The target is a bacterial VOC domain-containing protein, possibly represented here by a single domain. Its binding site combines a helical surface, neighboring strands and loops, and the C-terminal tail. The binder is a nanobody, numbered sequentially rather than by an antibody scheme.

Target sequence: MIQRQIVQNAYVVNDVFQSALRMVDLIGAGPFFVLEHIALSECLYRGKQVHFDHTSAYGQCGPIMIELVQQNNDAPSAFRDMYAPGEEGLHHVASFVDDFDAEVARYAALGFEAANLATTTGGTRFAYIDTTSLLGHMVEFYEDDQGVRDFYAMVAAAAVDWDGSDPVRVLG

Starting nanobody: QVQLQESGGGLVQPGGSLRLSCAASGDTSSIRLRGWYRQSPGKQRELVATINRGVEFDHVYSVKGRFTISRENAKNAWYLQMNSLKPEDTGVYYCHAFLGLFGMSWGQGTQVTVSS

Modelled complex:
């Protein structure tokens, strides 16, 4: 049995800074790292090239990373498939995959198509699969590479023995 | 690709000072955040200091007031000035570059040893 280990829960939010502080208070997640206007070398919405402009905050809570996603523009996206501007909520759970193309094809064969396919400027591919009809939320996975592993490790390490100080940290 | 090289580590007595240097080469225009991490024996690697757009952020609070990060754009270099060193500052210091989501680059590390 191949387990798709869940490593992230992610939420659509209106303001990553306010929402990060609420997550700190509510469940002790953090510290949160904010990346503003995340650059992507490619972003497809259901097969069509889009300019998706978003800001995310990332903070550890036990074994799971919490991502807070703020969409900055009005492009179509996996996030707007579920939440209108002003609405907030759980959007996806995430895992790493060894064979990205095979995993996309596997979900498609099960009747679940990608709402977004994207590539970071460093070359990491990721997908949001529209599983909402079955799960009530989407599934994300990243092409498993050292860059994504290093980022997850950095976020997790910051939470070890964290005293609650400087809870929201902008990375750029 | 960005490559990083540390220098300036060594042996110093408690209360002394060291200045670490990081030289960056390759696609240095892609660097969004510059920093220093350290790893003490038996501990996880921890963030020491970062500098973004010429403004310091995310000072490591256990070393606040003793360590200062700075950068020199003309040389694609940044520095960690370490003053009032204590034995607990002993460890391997790594320079670090953040290139964007899932993009990080590390130096090989330079040993700092603080002992009487």
């Amino acid at each position: 049995m191949i387990q798709r280990q869940i490593v992230q829960n992610a939420y659509v939010v209106n303001d990553v800074f306010q929402s990060a502080l609420r997550m700190v208070d509510l469940i002790g997640a953090g510290p949160f790292f904010v990346l503003e206007h995340i650059a992507l070398s490619e972003c497809l919405y259901r097969g069509k090239q889009v300019h998706f402009d978003h800001t995310s905050a990332y903070g550890q809570c036990g074994p799971i990373m919490i991502e807070l996603v703020q969409q900055n523009n009005d492009a179509p996206s996996a996030f707007r498939d579920m939440y209108a501007p002003g609405e907030e909520g759980l959007h996806h759970v995430a895992s790493f995959v060894d064979d990205f193309d095979a995993e996309v094809a596997r979900y498609a064969a099960l009747g679940f198509e990608a709402a977004n396919l994207a590539t970071t400027t460093g070359g990491t591919r990721f997908a949001y699969i529209d599983t909402t009809s079955l799960l009530g939320h989407m599934v994300e996975f990243y092409e498993d590479d050292q860059g994504v592993r290093d980022f997850y490790a950095m976020v997790a390490a910051a939470a070890v023995d964290w005293d609650g100080s400087d809870p929201v940290r902008v990375l750029g | 690709q960005v490559q990083l090289q540390e220098s300036g580590g060594g042996l110093v007595q408690p209360g002394g000072s060291l200045r670490l240097s990081c030289a960056a080469s390759g696609d240095t225009s892609s660097i969004r955040l510059r920093g220093w991490y350290r790893q003490s024996p038996g501990k996880q690697r921890e963030l020491v200091a970062t500098i973004n757009r010429g403004v310091e952020f995310d000072h490591v609070y256990s070393v606040k007031g003793r360590f200062t990060i700075s950068r020199e754009n003309a040389k694609n270099a940044w520095y960690l000035q370490m003053n009032s060193l204590k034995p607990e500052d002993t460890g391997v210091y790594y320079c670090h570059a953040f290139l964007g989501l899932f993009g990080m680059s590390w130096g090989q590390g330079t040993q700092v040893t603080v002992s009487s």

All structures and binding effects here come from computation, not measurement. Each design is compared with the parent sequence, meaning the best one so far.

Problem: Is F102L predicted to be a gain-of-affinity edit?

Solution: No, it reduces predicted affinity. Phe102, in the nanobody's CDR3, nestles among target Thr120, Thr124, Tyr142, Gly147, Val148 and Phe151. The leucine design cannot be placed reliably, but this pocket probably prefers a broad, nonpolar aromatic ring.

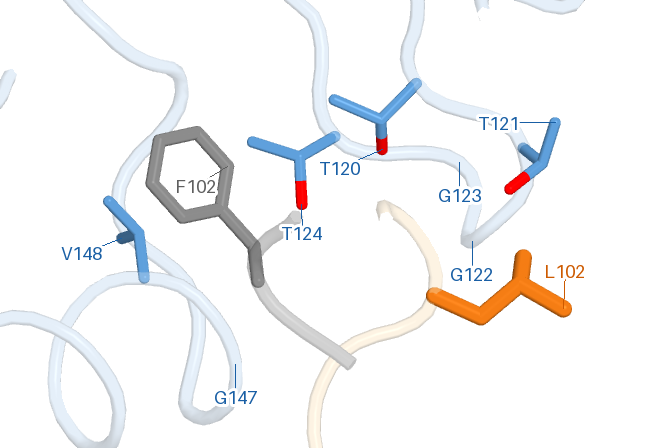
F102L overlaid on the parent's pose near target Thr120, Thr124 and Val148, with the old side chain gray, the new one orange and target residues blue. Each close-up shows one of several predicted models, with close polar atoms joined by dashes; the text goes by what most predictions agree on, which may be fewer bonds.

Problem: Would one expect F98Y to bind less well than the parent sequence?

Solution: Yes, weaker binding is predicted. Phe98 in CDR3 touches target Leu35, Phe151 and Leu171. The new arrangement is uncertain, though a hydroxyl may be unwelcome among such greasy neighbors.

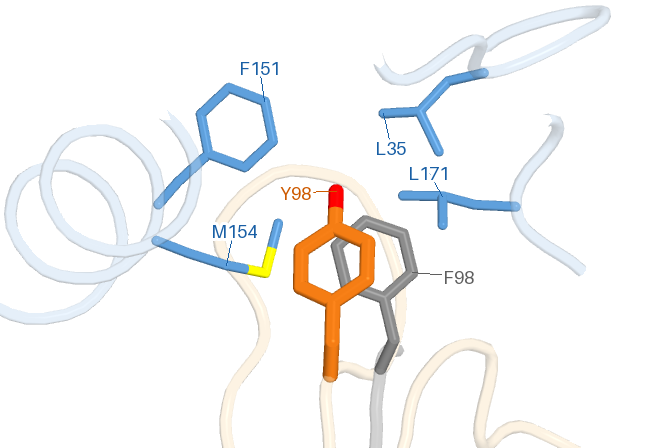
F98Y with target Leu35, Phe151, Met154 and Leu171.

Problem: Does G100R bring about stronger predicted binding?

Solution: No, predicted binding weakens. Gly100 in CDR3 only grazes target Leu35, and arginine yields no dependable model of the complex. The loop may need glycine's flexibility or small size.

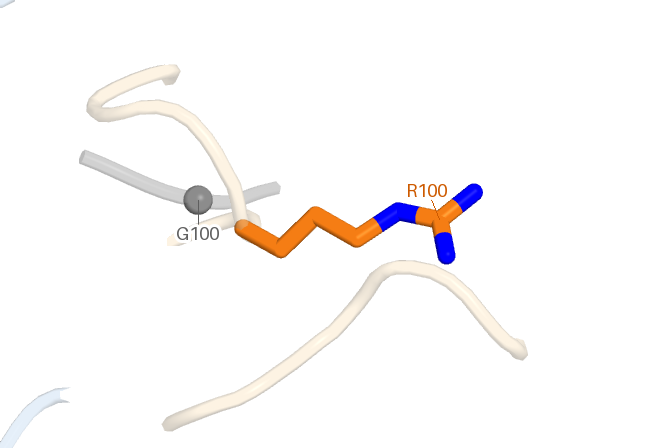
G100R, with no target residue close enough to draw.

Problem: Does L33I compromise modelled binding?

Solution: Yes, according to the prediction. Leu33 in CDR1 rests against target Leu171. Where isoleucine would sit is unclear, but the two are isomers, so shape seems to matter as well as hydrophobicity.

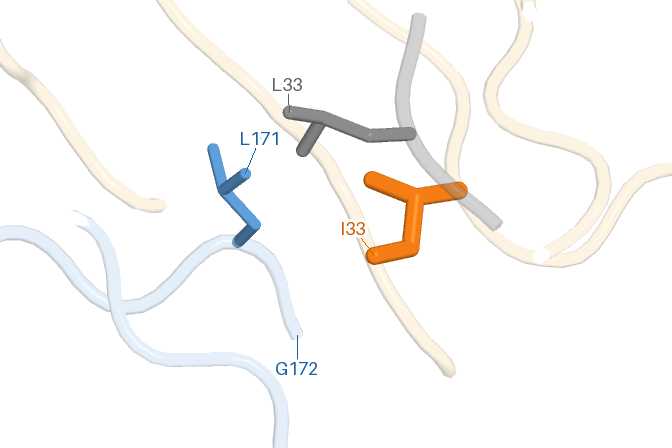
L33I beside target Leu171 and Gly172.

Problem: Is M104N predicted to be a gain-of-affinity edit?

Solution: Yes, predicted affinity improves, and the edit is kept. Met104 in CDR3 lies against target Asp150 and Met154. Asparagine retains the first contact and hydrogen-bonds to the backbone of target Gly147, a plausible source of the gain. Elsewhere, framework Leu47 meets target Ala157, while binder Arg32 loses its hydrogen bond to the backbone of target Glu36.

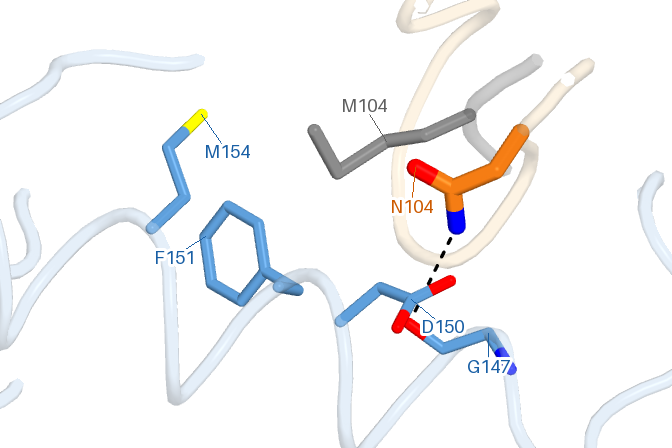
M104N with target Gly147, Asp150 and Met154.

Problem: Should we expect L33Y+F102L to bind less well than the parent sequence?

Solution: Yes, far weaker binding is expected. The edits alter both Leu33's contact with target Leu171 and Phe102's fit in its pocket. With no trustworthy structure, the blame cannot be divided.

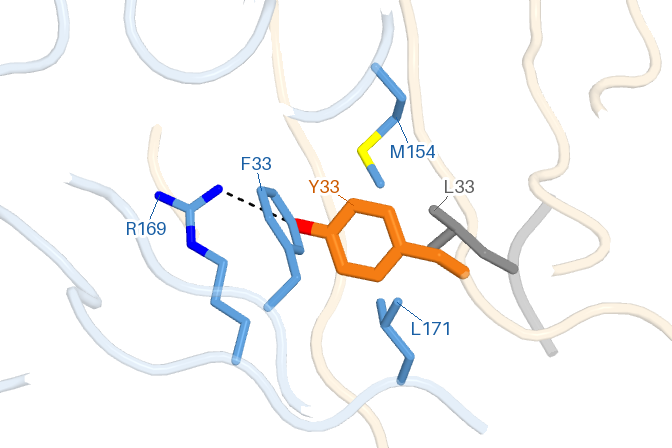
L33Y with target Phe33, Met154, Arg169 and Leu171.

Problem: Does F57Y+G103D strengthen computed binding?

Solution: Yes, stronger binding is predicted, and both edits carry forward. In CDR2, Tyr57 keeps phenylalanine's contact with target Arg169 and adds a hydrogen bond to target Asp166, a natural partner for a hydroxyl. In CDR3, Asp103 reaches target Gly122, where glycine had no lasting contact. Binder Asn52, Arg53 and His59 also gain contacts, and neither edit can be credited alone.

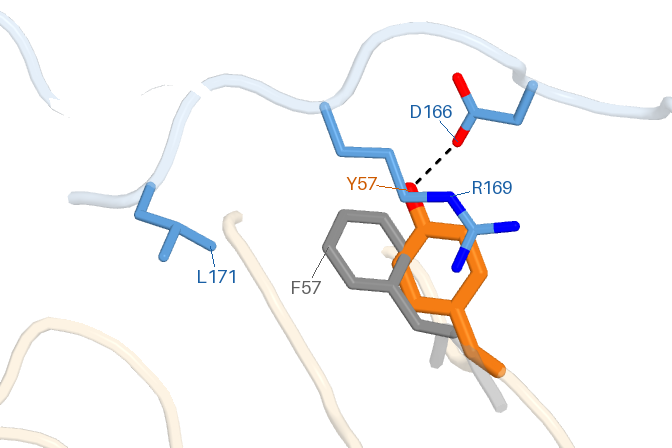
F57Y with target Asp166, Arg169 and Leu171.

Problem: Does N52D+F102H compromise modelled binding?

Solution: Yes, predicted binding falls sharply. Asn52 in CDR2 hydrogen-bonds to the backbone of target Val170 and touches target Leu171. Aspartate, lacking the amide donor, hardly reaches the tail. His102 stays in the pocket but loses target Gly147 and Phe151, and binder Tyr57's hydrogen bond disappears.

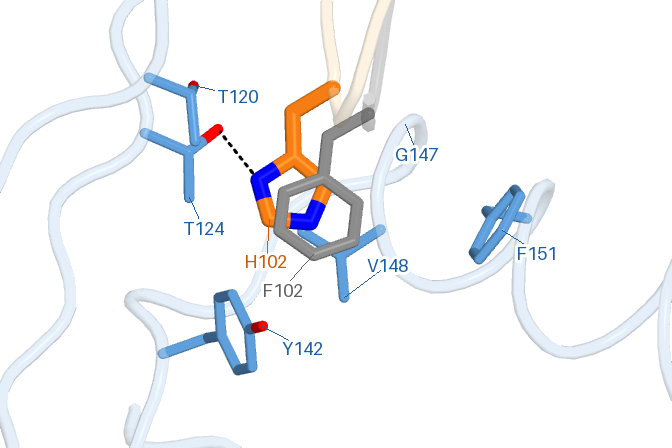
F102H among target Thr120, Tyr142, Val148 and Phe151.

Problem: Is R32K+N52I predicted to be a gain-of-affinity pair?

Solution: Yes, computed affinity improves, making this the parent sequence. In CDR1, Arg32 has a backbone hydrogen bond to target Gly172, whereas lysine lies along target Leu35, Leu171 and Gly172. Ile52 trades asparagine's hydrogen bond for contact with target Phe33 and Arg169, keeping Leu171. Together they may cover more nonpolar surface.

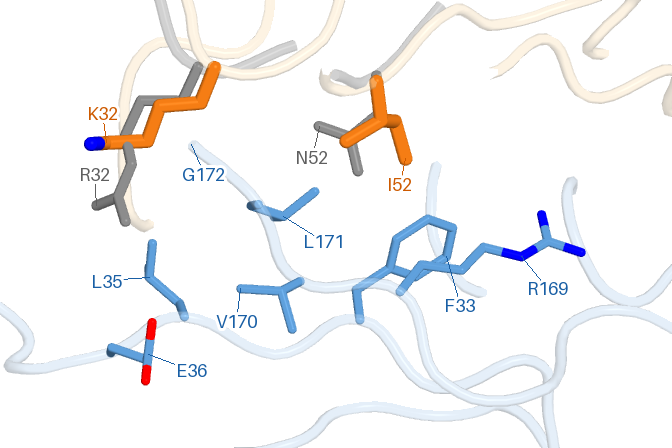
R32K+N52I with target Phe33, Leu35, Arg169, Leu171 and Gly172.

Problem: Is L33V+I52V expected to bind less well than the parent sequence?

Solution: Yes, weaker binding is predicted. Binder Leu33 touches target Phe33, Met154 and Leu171, but valine keeps only Leu171. Val52 gives up isoleucine's contacts with target Phe33 and Arg169 and merely brushes the tail. The valines appear too short to fill this patch.

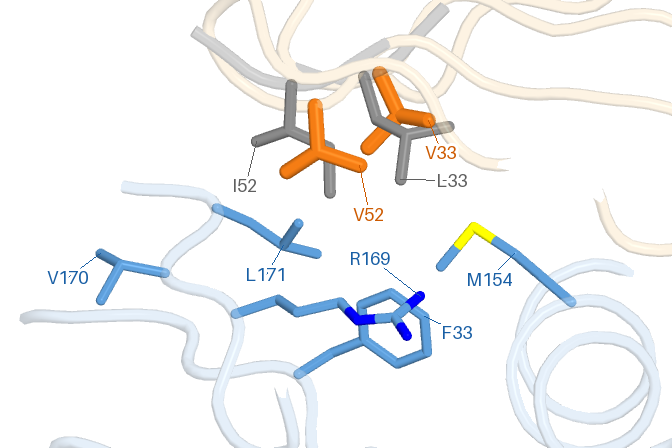
L33V+I52V with target Phe33, Met154, Arg169 and Leu171.

Problem: Does V55W+F102I bring about stronger predicted binding?

Solution: No, modelled binding weakens greatly. Val55 in CDR2 skims target Asp166, and tryptophan finds no steady partner. Ile102 picks up target Gly122 but loses Thr120, Thr124, Tyr142 and Phe151, while binder Leu101 slips off target Ile38 and Thr120. The underfilled pocket is a likely cause, though the edits are not separated.

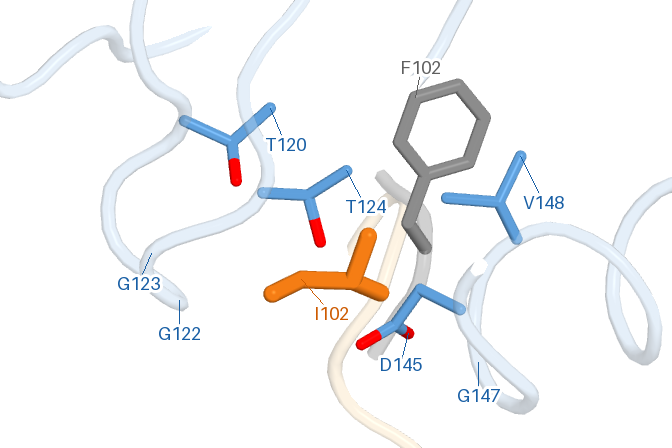
F102I near target Thr120, Gly122, Gly147 and Val148.

Problem: Does K32W+H96V compromise computed binding?

Solution: No, predicted binding roughly matches the parent sequence, which stays. Trp32 keeps lysine's contacts with target Leu35 and Leu171 but not Gly172. In CDR3, Val96 loses histidine's faint touch on target Met154. In this pairing, the large ring offers no evident benefit.

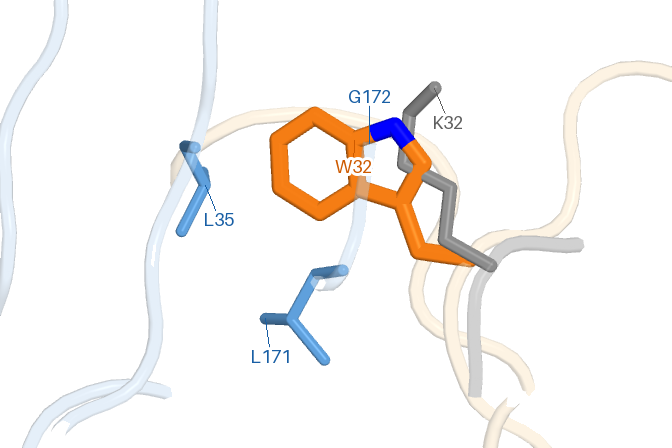
K32W with target Leu35, Leu171 and Gly172.

Problem: Is F102Y predicted to be a gain-of-affinity edit?

Solution: No, it reduces predicted affinity. Tyrosine keeps all of phenylalanine's contacts and adds a hydrogen bond to target Tyr142, so the contacts do not explain the loss. Perhaps burying the hydroxyl costs more than the bond repays.

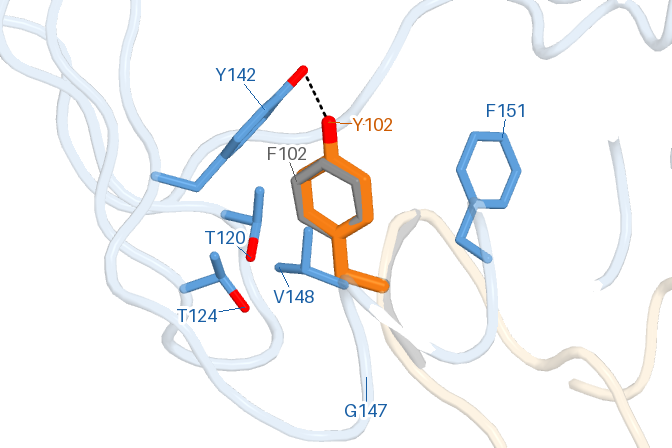
F102Y among target Thr120, Thr124, Tyr142 and Phe151.

Problem: Should we expect F98Y+F102L to bind less well?

Solution: Yes, much weaker binding is expected. Both original rings touch target Phe151, and without them no clear binding arrangement emerges. This agrees with each edit's earlier showing alone.

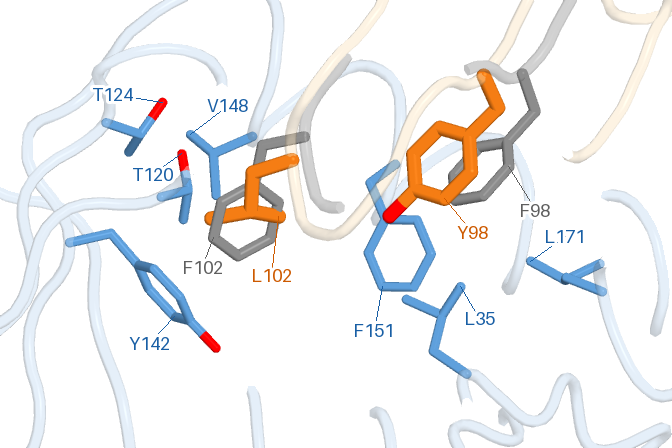
F98Y+F102L with target Leu35, Tyr142, Phe151 and Leu171.

Problem: Does F98L strengthen modelled binding?

Solution: Yes, stronger binding is predicted, and the edit joins the parent sequence. Leucine keeps target Phe151 but drops Leu35, Met154 and Leu171, so its own contacts do not explain the gain. A smaller side chain may let the loops settle: binder Asn104 regains its hydrogen bond to target Gly147, and binder Arg53 its contact with target Val170.

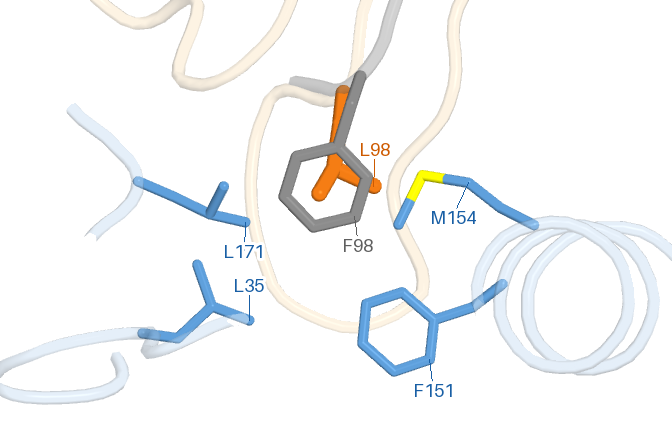
F98L with target Leu35, Phe151, Met154 and Leu171.

Problem: Does L33R+I52K compromise computed binding?

Solution: Yes, severely in the prediction. Binder Leu33 and Ile52 share target Phe33 and Leu171. The edited complex cannot be modelled with confidence, but positive charges probably suit neither this greasy patch nor nearby target Arg169.

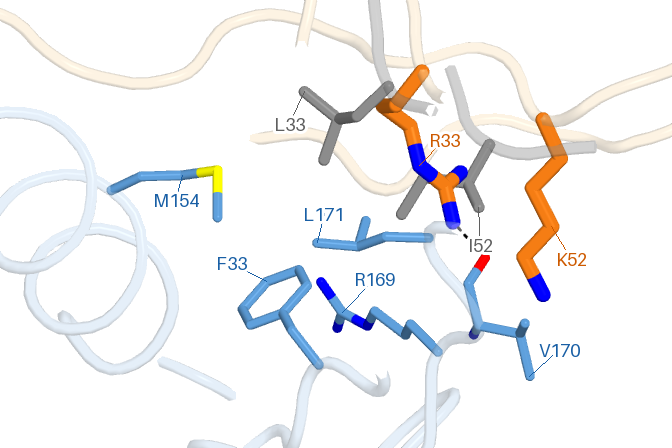
L33R+I52K with target Phe33, Met154, Arg169 and Leu171.

Problem: Is D103Q predicted to be a gain-of-affinity edit?

Solution: No, predicted affinity is essentially unchanged, so Asp103 stays. Glutamine still touches target Gly122 and adds a hydrogen bond to target Thr121, which may simply replace one with water.

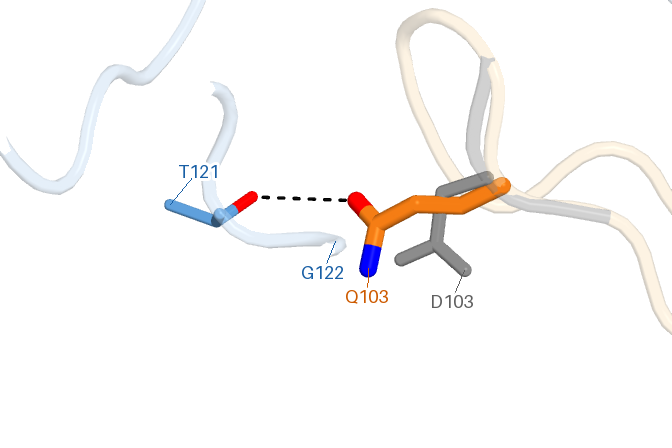
D103Q beside target Thr121 and Gly122.

Problem: Would one expect R53K+D58I to bind less well than the parent sequence?

Solution: No, better binding is predicted, and both CDR2 edits are kept. Arg53 forms a salt bridge with target Glu36 and hydrogen-bonds to the backbone of target Val170 and Leu171, while lysine retains only a contact with target Gly172. Neither aspartate nor isoleucine at binder position 58 steadily touches the target. The contacts leave this gain unexplained.

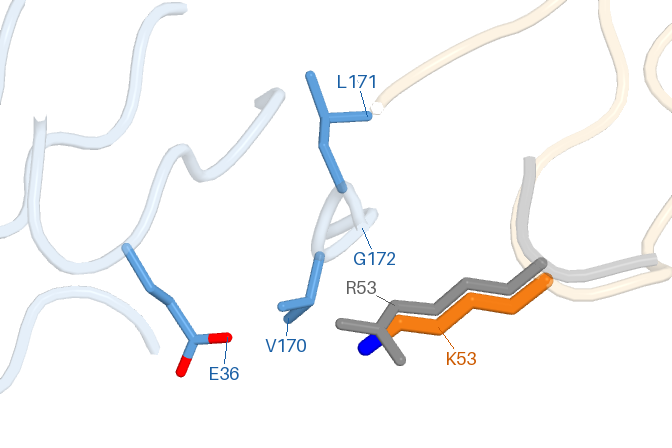
R53K with target Glu36, Val170, Leu171 and Gly172.

That design is the overall best. It carries R32K+N52I+R53K+F57Y+D58I+F98L+G103D+M104N and is predicted to bind far better than the start, with a confidently modelled interface.

Final sequence: QVQLQESGGGLVQPGGSLRLSCAASGDTSSIKLRGWYRQSPGKQRELVATIIKGVEYIHVYSVKGRFTISRENAKNAWYLQMNSLKPEDTGVYYCHALLGLFDNSWGQGTQVTVSS

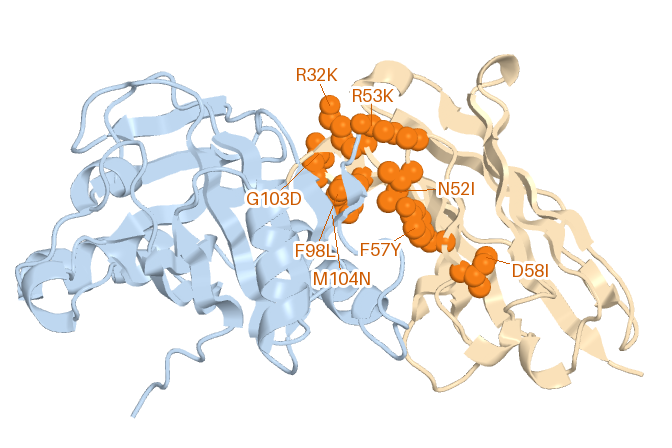
The final complex, with the target pale blue, the binder pale orange and side chains that differ from the start as orange spheres.

So what does this target want? The predictions favor a closely fitted hydrophobic center. Binder Phe102 fills the pocket lined by target Tyr142, Val148 and Phe151, while Leu101 and the compact Leu98 also meet target Phe151. Binder Leu33 and Ile52 cover a second patch around target Phe33 and Leu171.

Around that center, the favored design uses neutral hydrogen-bonding side chains: Tyr57 to target Asp166, Asn104 to the backbone of target Gly147, and framework Trp106 to target Asp150. Binder Lys32 and Lys53 lie against the target's tail, although they, like Tyr57 and Ile52, arrive only in paired edits.

The predictions argue against replacing binder Phe102, even with tyrosine, and against a hydroxyl at 98, arginine at 100, or shortened or charged pairs at 33 and 52. An extra hydrogen bond does not reliably help, so keep the nonpolar fit first.